# Sequence changes in a minibinder against an SRPBCC family protein

The target was an SRPBCC family protein from the Terrabacteria group.

Target sequence: MAASIRGEIVISRPISEVFDFVADERNEPKYNPRMLRAEKLTDGAIGTGTQFRATMKSRRTPDMVLETTEYDRPTRLASTTTMPSAEIRGVLTFEPTVGGTRLRWSFEVQPNGALKALRPIIVRVGRRQEATNWASLKRYLESTPTVGTAASPSAAR

Starting binder sequence: GFAKVFEELASDPDYSEYFDFASAGPDDGYVSDDEFVEEIREAAEEGDEAFLELLKRTRERIAAQ

A model of the two together, with the target as the first chain:
């Protein structure tokens, strides 16, 4: 059984800057206080097939592998995140607006084994956690004077 | 009530990994223990059969302690 988590937010930054920042999972530790680090596992430019490994600060949390499954810059990004307890399929869409960029997320969580019985909690808590995380992204990007200059990942493979 | 249910589930090897993943540390601003307790209460009101059965088994374990 799958659980769906959806929401949206407006970030007062240009769409290409928001897309490029989000598409590079190595940026998530900059705004997600629970993530210790993320590293890129694949060579080359970010696109379909790119893989990242994310390490959470909690030592009891296994690493997660995120694979980019759709890369349609600057409007659509899809991914699959794999961990022992679940698979998460995510779609992000980006749309220019008068106020900046509208970012919409839609995640489907497929818990394994015993965790299936927790599905109602997983959906309710997940919705809250995703909204909080994306609000942190908004605060980070809007407080950073020149994201493109500061966030350029050119030599940092 | 539901506070004991939360504690029992969060320490259960079947579920502890999820609660470790989902819980907030003191400075993270994420879902707190009290918020988890509230979410458990609300999930029970939704009436999902698998979750209600889990609650029943969990309450039986607590009562046996």

All structures and outcomes described here were computed predictions rather than measurements.

## Step 1: Asp20Glu + Glu42Asp

With Asp20Glu + Glu42Asp, the binder ranked far worse than the starting design, which was retained. Binder Asp20, in helix 2, had formed a salt bridge with target Arg60, and binder Glu42, in helix 3, another with target Arg124. Both changes preserved the charge while altering side-chain length by one methylene group. The variant could not be placed reliably on the target, so the contacts offered no explanation for the size of the loss.

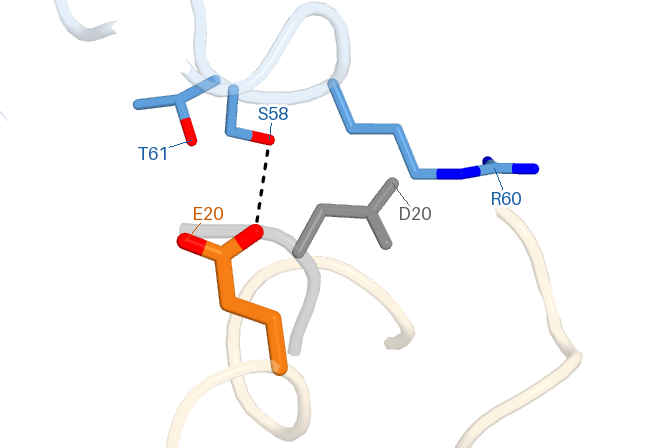
Asp20Glu beside target Ser58, Arg60 and Thr61, with the old side chain in gray, the new one in orange and target residues in blue. In every panel, a dashed line is a polar contact in that particular model; the text goes by what most predictions agree on, which may be fewer bonds.

## Step 2: Ala22Trp + Asp48Ile

Ala22Trp + Asp48Ile caused a large predicted loss and was discarded. Binder Ala22 had made a backbone hydrogen bond to target Gln129, while binder Asp48, in a loop, had rested against target Pro120. No dependable binding mode emerged. A bulky indole may have obstructed the close approach of the backbone, or isoleucine may have suited the loop poorly.

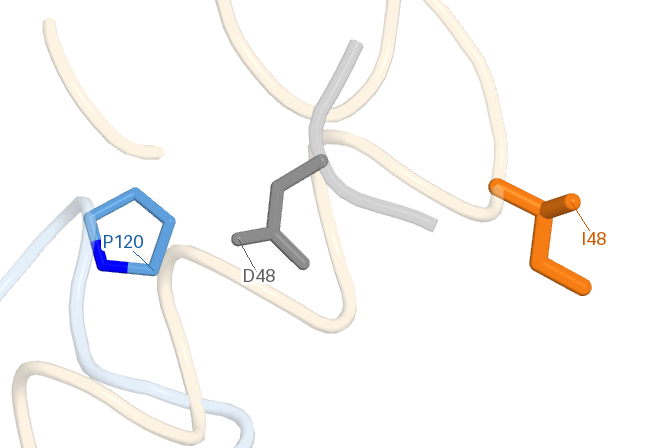
Asp48Ile near target Pro120, with the variant superimposed on the earlier design's pose.

## Step 3: Asp14Met + Tyr15Ile

Predicted affinity was much lower with Asp14Met + Tyr15Ile, so the starting design stood. Both binder loop residues had touched target Ala114, and the tyrosine also lay against target Leu115 and Leu118. A shorter, branched isoleucine might cover this hydrophobic patch less well than a ring, although the variant's placement was uncertain and the methionine could also have contributed.

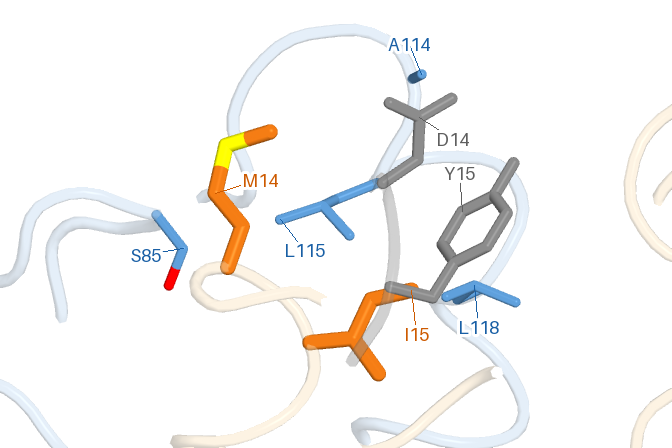
Asp14Met + Tyr15Ile with target Ser85, Ala114, Leu115 and Leu118.

## Step 4: Glu35Asp + Ile40Phe

Glu35Asp + Ile40Phe ranked better and became the best design so far. In binder helix 3, Asp35 preserved the salt bridge to target Arg128 and now also packed against it, while Phe40 took over the contact with target Ile121. Elsewhere, binder Ala24 gained a backbone hydrogen bond to target Arg34, and binder Pro26 met target Pro33. The larger ring plausibly filled the space against the target helix more completely, but this step did not separate the two changes.

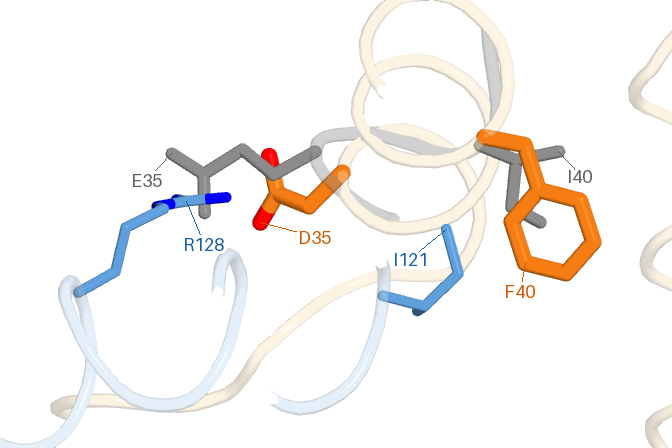
Glu35Asp + Ile40Phe with target Ile121 and Arg128.

## Step 5: Asp28Asn + Asp35Glu

Asp28Asn + Asp35Glu left predicted affinity about the same and was not adopted. Binder Asp28 had only grazed target Pro33, and the asparagine was similarly marginal beside target Pro33 and Arg34. Binder Glu35 still paired with target Arg128. Either acid therefore seemed acceptable at position 35, which pointed indirectly to Phe40 as the source of the preceding gain.

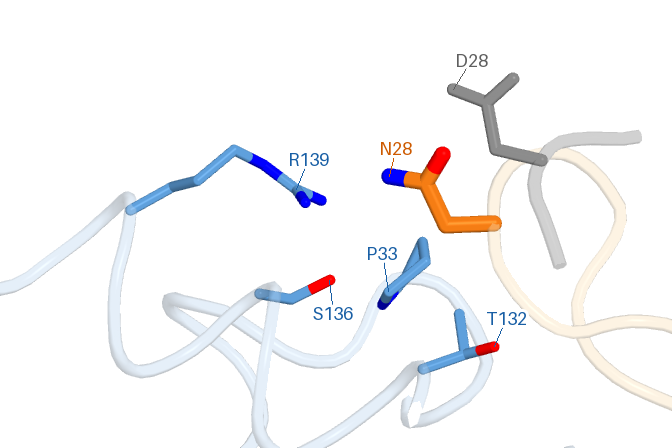
Asp28Asn with target Pro33, Thr132, Ser136 and Arg139.

## Step 6: Tyr18Ser + Ala22Gln + Phe36Asp

The combination Tyr18Ser + Ala22Gln + Phe36Asp ranked far worse and was dropped. Binder Tyr18 had covered target Leu115 and Ile122, binder Phe36 had lain on target Val125, and the backbone of binder Ala22 had bonded to target Gln129. The variant had no well-defined position on the target. Exchanging two rings for small polar groups probably removed hydrophobic packing, though the glutamine's share was unknown.

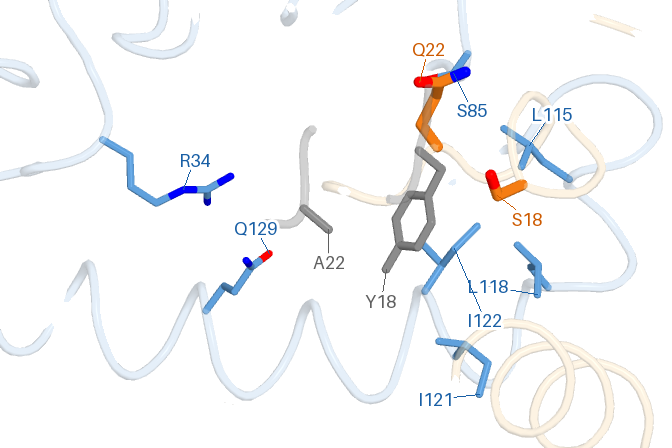
Tyr18Ser + Ala22Gln overlaid on the earlier design's pose, with target Arg34, Ser85, Leu115, Leu118, Ile121, Ile122 and Gln129.

## Step 7: Pro26Asn + Glu42Gln

The ranking was essentially unchanged by Pro26Asn + Glu42Gln, and neither change was kept. Binder Asn26 lost the proline's contact with target Pro33, while binder Ala24 gained packing against target Arg34. Binder Gln42 still lay along target Arg124, with a hydrogen bond replacing the salt bridge. The charge at position 42 thus appeared dispensable, perhaps because binder Glu39 and Glu46 were also placed to pair with that arginine.

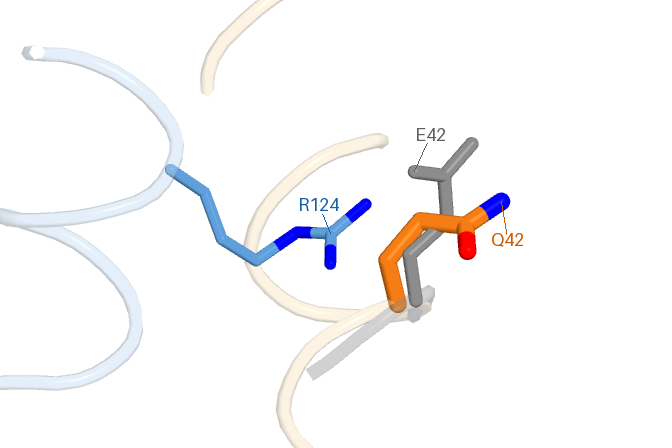
Glu42Gln beside target Arg124.

## Step 8: Phe36Met + Glu42Leu

Phe36Met + Glu42Leu gave a predicted gain, and both changes were carried forward. Binder Met36 maintained the contact with target Val125, and binder Leu42 lay against target Arg124 without a salt bridge. Binder Ala43 gained a contact with target Ile121, whereas binder Phe21, Ala24 and Pro26 lost theirs with target Met64, Arg34 and Pro33, respectively. Flexible methionine may have let helix 3 settle more closely, and leucine may have suited the aliphatic stem of the arginine. Neither change was tested alone.

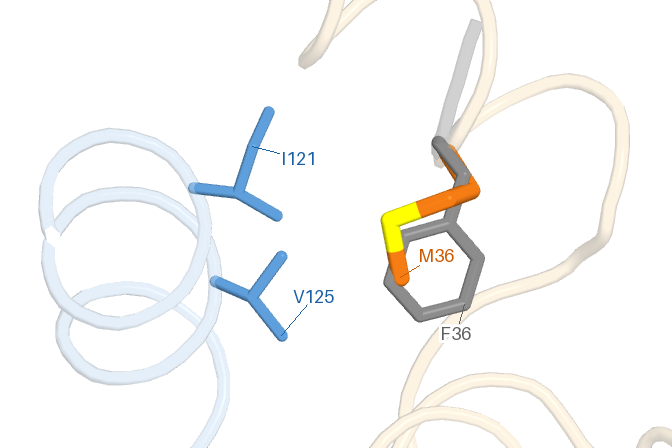
Phe36Met with target Ile121 and Val125.

## Step 9: Ala24Gln + Glu46Gln

A large predicted loss followed Ala24Gln + Glu46Gln, which was set aside. Binder Ala24 had no persistent target contact at this stage, but binder Glu46 had formed a salt bridge with target Arg124. That charge may have mattered more than the one at position 42. Without a trustworthy model of the complex, however, an effect of the larger side chain at position 24 could not be excluded.

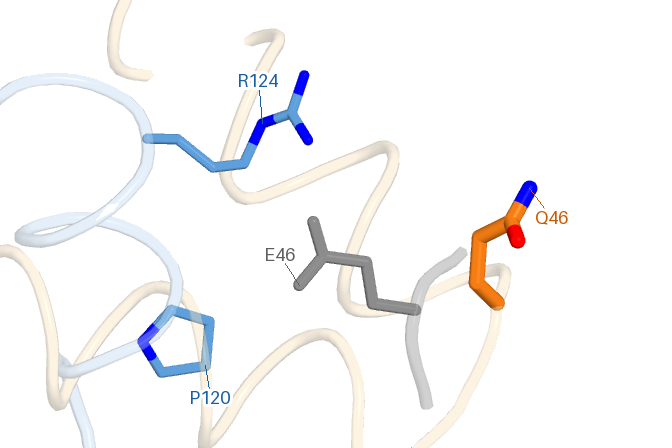
Glu46Gln near target Pro120 and Arg124, with the variant placed on the earlier design's pose.

## Step 10: Phe19Tyr + Phe40Ile + Phe51Trp

Phe19Tyr + Phe40Ile + Phe51Trp ranked far worse than the best design so far and was rejected. The binder's phenylalanines had shared one hydrophobic surface: Phe19 on target Leu118, Phe40 on target Ile121, and Phe51 on both of these and target Pro120. The variant's binding mode was unresolved. An added hydroxyl, a smaller side chain and a bulkier ring could each have disturbed this fit.

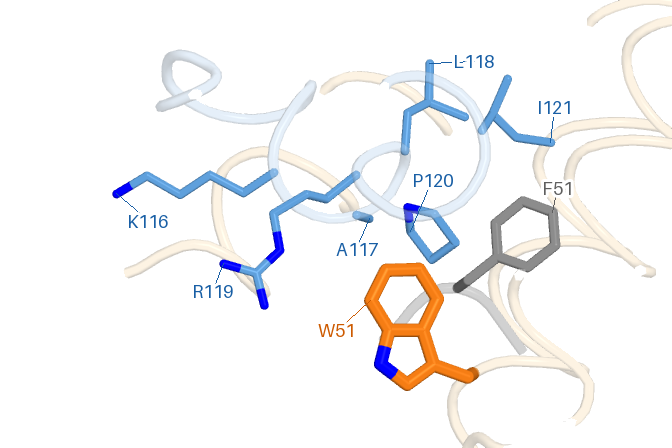
Phe51Trp superimposed on the earlier design's pose, with target Lys116, Ala117, Leu118, Arg119, Pro120 and Ile121.

## Step 11: Ala24Val + Asp28Glu + Arg57Lys

With Ala24Val + Asp28Glu + Arg57Lys, predicted affinity was far lower, and the step 8 design remained in place. None of the replaced binder residues had touched the target consistently, and the variant gave no reliable complex, so contacts did not explain the result. An indirect effect was possible, since β-branched valine is less favorable than alanine in a helix.

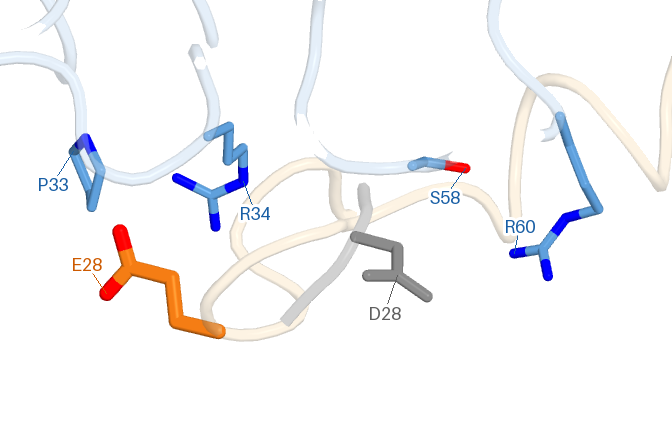
Asp28Glu overlaid on the earlier design's pose, with target Pro33, Arg34, Ser58 and Arg60.

## Step 12: Asp20Glu + Val31Pro + Arg57Lys

With Asp20Glu + Val31Pro + Arg57Lys, predicted affinity was higher, and the variant became the best design so far. Binder Glu20 formed a salt bridge with target Arg60, which Asp20 had by then merely rested against. Binder Pro31 kept the valine's contacts with target Val125 and Arg128, and binder Lys57 had no lasting partner on the target.

The surroundings also shifted. Binder Asp28 gained a salt bridge to target Arg34 and a hydrogen bond to target Gln129, and binder Tyr18 reached target Leu118. Binder Glu17, Tyr30 and Asp35 lost packing against target Pro62, Arg34 and Arg128, respectively. Proline may have stiffened the loop in a shape that presented Asp28, and glutamate may have supplied useful reach, though the credit could not be divided. Its acceptance here cast suspicion on Glu42Asp in step 1, albeit in a different background.

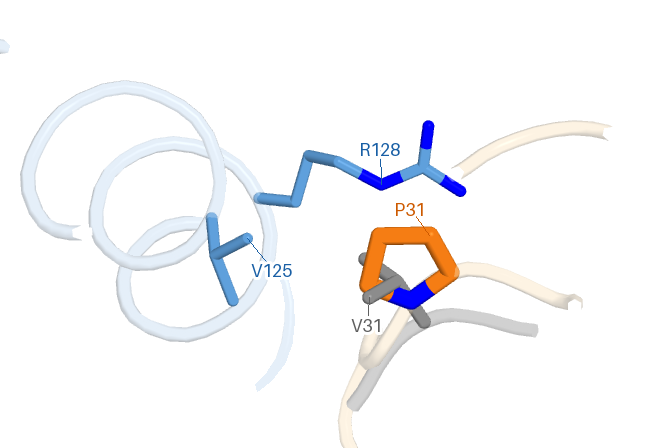
Val31Pro with target Val125 and Arg128, the old binder being superimposed on the new pose.

## Step 13: Asp28Asn + Asp35Tyr

Asp28Asn + Asp35Tyr produced a large predicted loss and was not retained. It removed the binder charges that had paired with target Arg34 and Arg128, and no convincing bound arrangement was found. Asn28 had been tolerated in step 5, but position 28 was then hardly engaged and position 35 remained acidic. Losing either salt bridge, or accommodating the tyrosine, could have accounted for the difference.

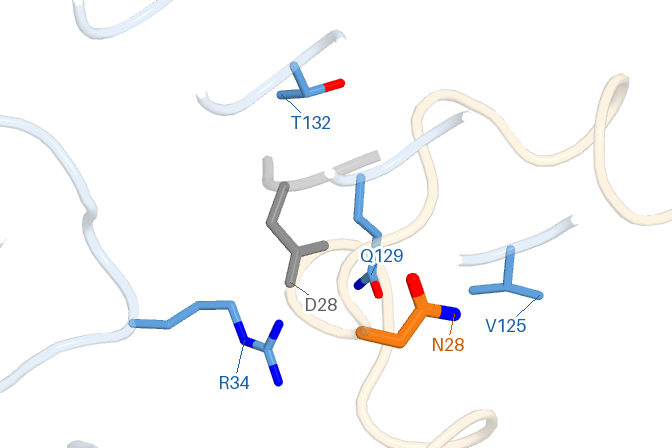
Asp28Asn placed on the earlier design's pose, with target Arg34, Val125, Gln129 and Thr132.

## Step 14: Phe40Leu + Leu54Ala

The pair Phe40Leu + Leu54Ala ranked far worse and was discarded. Binder Phe40 had pressed against target Ile121, and binder Leu54, in helix 4, against target Ala117. Both replacements were nonpolar but smaller, so they may have left gaps at the interface or within the binder. The modelled complex was too uncertain to confirm this.

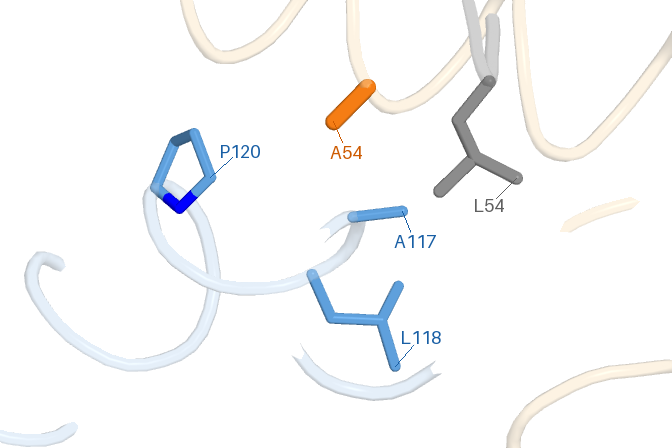
Leu54Ala with target Ala117, Leu118 and Pro120.

## Step 15: Phe40Leu + Leu54Tyr

Phe40Leu + Leu54Tyr also lowered predicted affinity greatly, leaving the best design so far unchanged. The same contacts with target Ile121 and Ala117 were at stake, and again the binder could not be positioned with confidence. The shared Phe40Leu change was the simplest explanation for both results, although binder position 54 might have tolerated neither a smaller nor a larger residue.

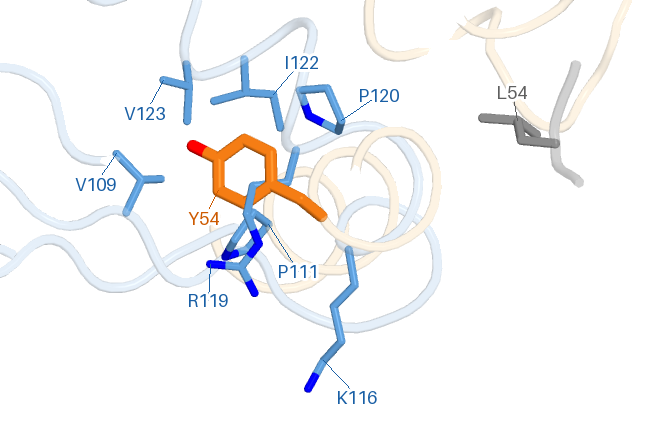
Leu54Tyr overlaid on the earlier design's pose, with target Val109, Pro111, Lys116, Arg119, Pro120, Ile122 and Val123.

## Step 16: Tyr15Phe + Asp35Asn

Tyr15Phe + Asp35Asn ranked far worse and was dropped. Binder Phe15 preserved the tyrosine's contacts with target Ala114, Leu115 and Leu118, but binder Asn35 no longer held target Arg128. Binder Asp28 also lost its links to target Arg34 and Gln129. New packing of binder Phe51 and Leu54 on target Leu118, and a backbone hydrogen bond from binder Ala24 to target Arg34, did not compensate. The missing charge at position 35 seemed the likelier cause, although the tyrosine hydroxyl was not tested separately.

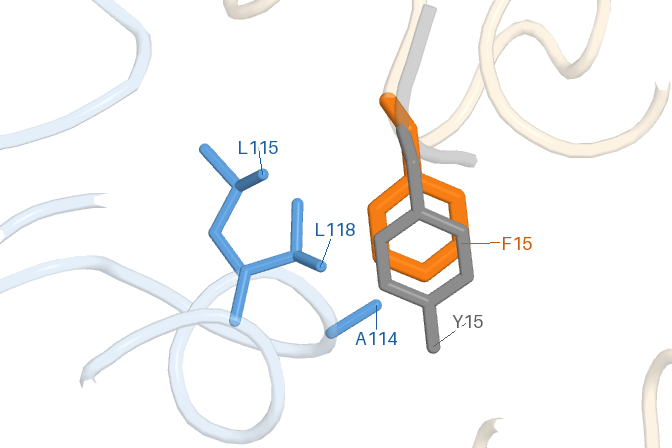
Tyr15Phe with target Ala114, Leu115 and Leu118.

## Step 17: Phe40Ile + Leu42Glu

Phe40Ile + Leu42Glu, which restored two starting residues, brought a large predicted loss and was not kept. Binder Ile40 still touched target Ile121, and binder Glu42 recovered its salt bridge with target Arg124. Binder Tyr30 and Leu54 gained packing on target Arg34 and Leu118, respectively. However, hydrogen bonds disappeared between binder Phe21 and target Arg34, and from binder Ala22 and Asp28 to target Gln129. This suggested that the packing of helix 3 influenced how distant parts of the binder sat, outweighing the added salt bridge.

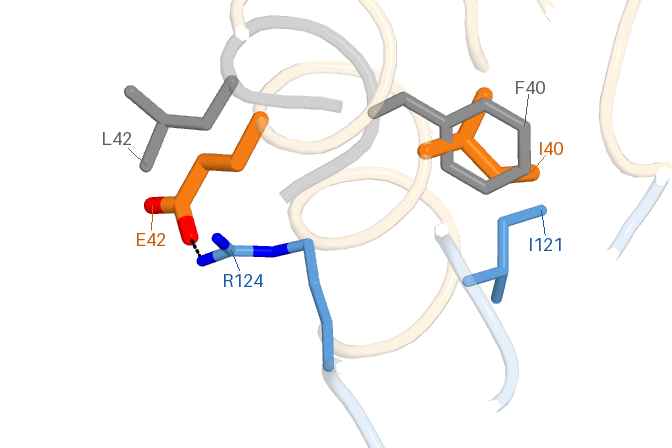
Phe40Ile + Leu42Glu with target Ile121 and Arg124.

## The final design and the target's preferences

The best design overall came from step 12. It carried Asp20Glu + Val31Pro + Glu35Asp + Phe36Met + Ile40Phe + Glu42Leu + Arg57Lys, ranked far better than the start and had a confidently predicted interface.

Final binder sequence: GFAKVFEELASDPDYSEYFEFASAGPDDGYPSDDDMVEEFRLAAEEGDEAFLELLKKTRERIAAQ

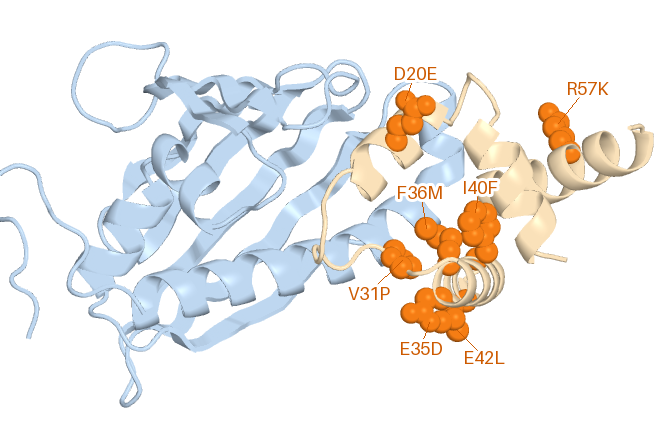
The final complex, with the target in pale blue, the binder in pale orange and side chains that differ from the start as orange spheres.

The predictions favored close hydrophobic coverage of the target's helical surface from Ala114 to Val125. On the binder, this came from aromatic Tyr15, Tyr18, Phe19, Phe40 and Phe51, supported by Pro31, Met36, Ala43, Ala50 and Leu54. Phenylalanine at position 40 had the most consistent support: every variant that replaced it ranked far worse, although each also carried another change.

Around this surface, the predictions favored binder acids facing target arginines: Glu20 opposite Arg60, Asp28 opposite Arg34, aspartate or glutamate at position 35 opposite Arg128, Glu39 opposite Arg124 and Arg128, and Glu46 opposite Arg124. Binder position 42 appeared to need no charge and accepted leucine. The best design also preserved backbone hydrogen bonds from binder Phe21 and Ala22 to target Arg34 and Gln129, respectively.

As far as combined changes could show, the predictions argued against shrinking the binder's hydrophobic residues at positions 15, 18, 40 and 54, placing a charge at 36, enlarging the alanines at 22 and 24, and neutralizing the acids at 35 and 46.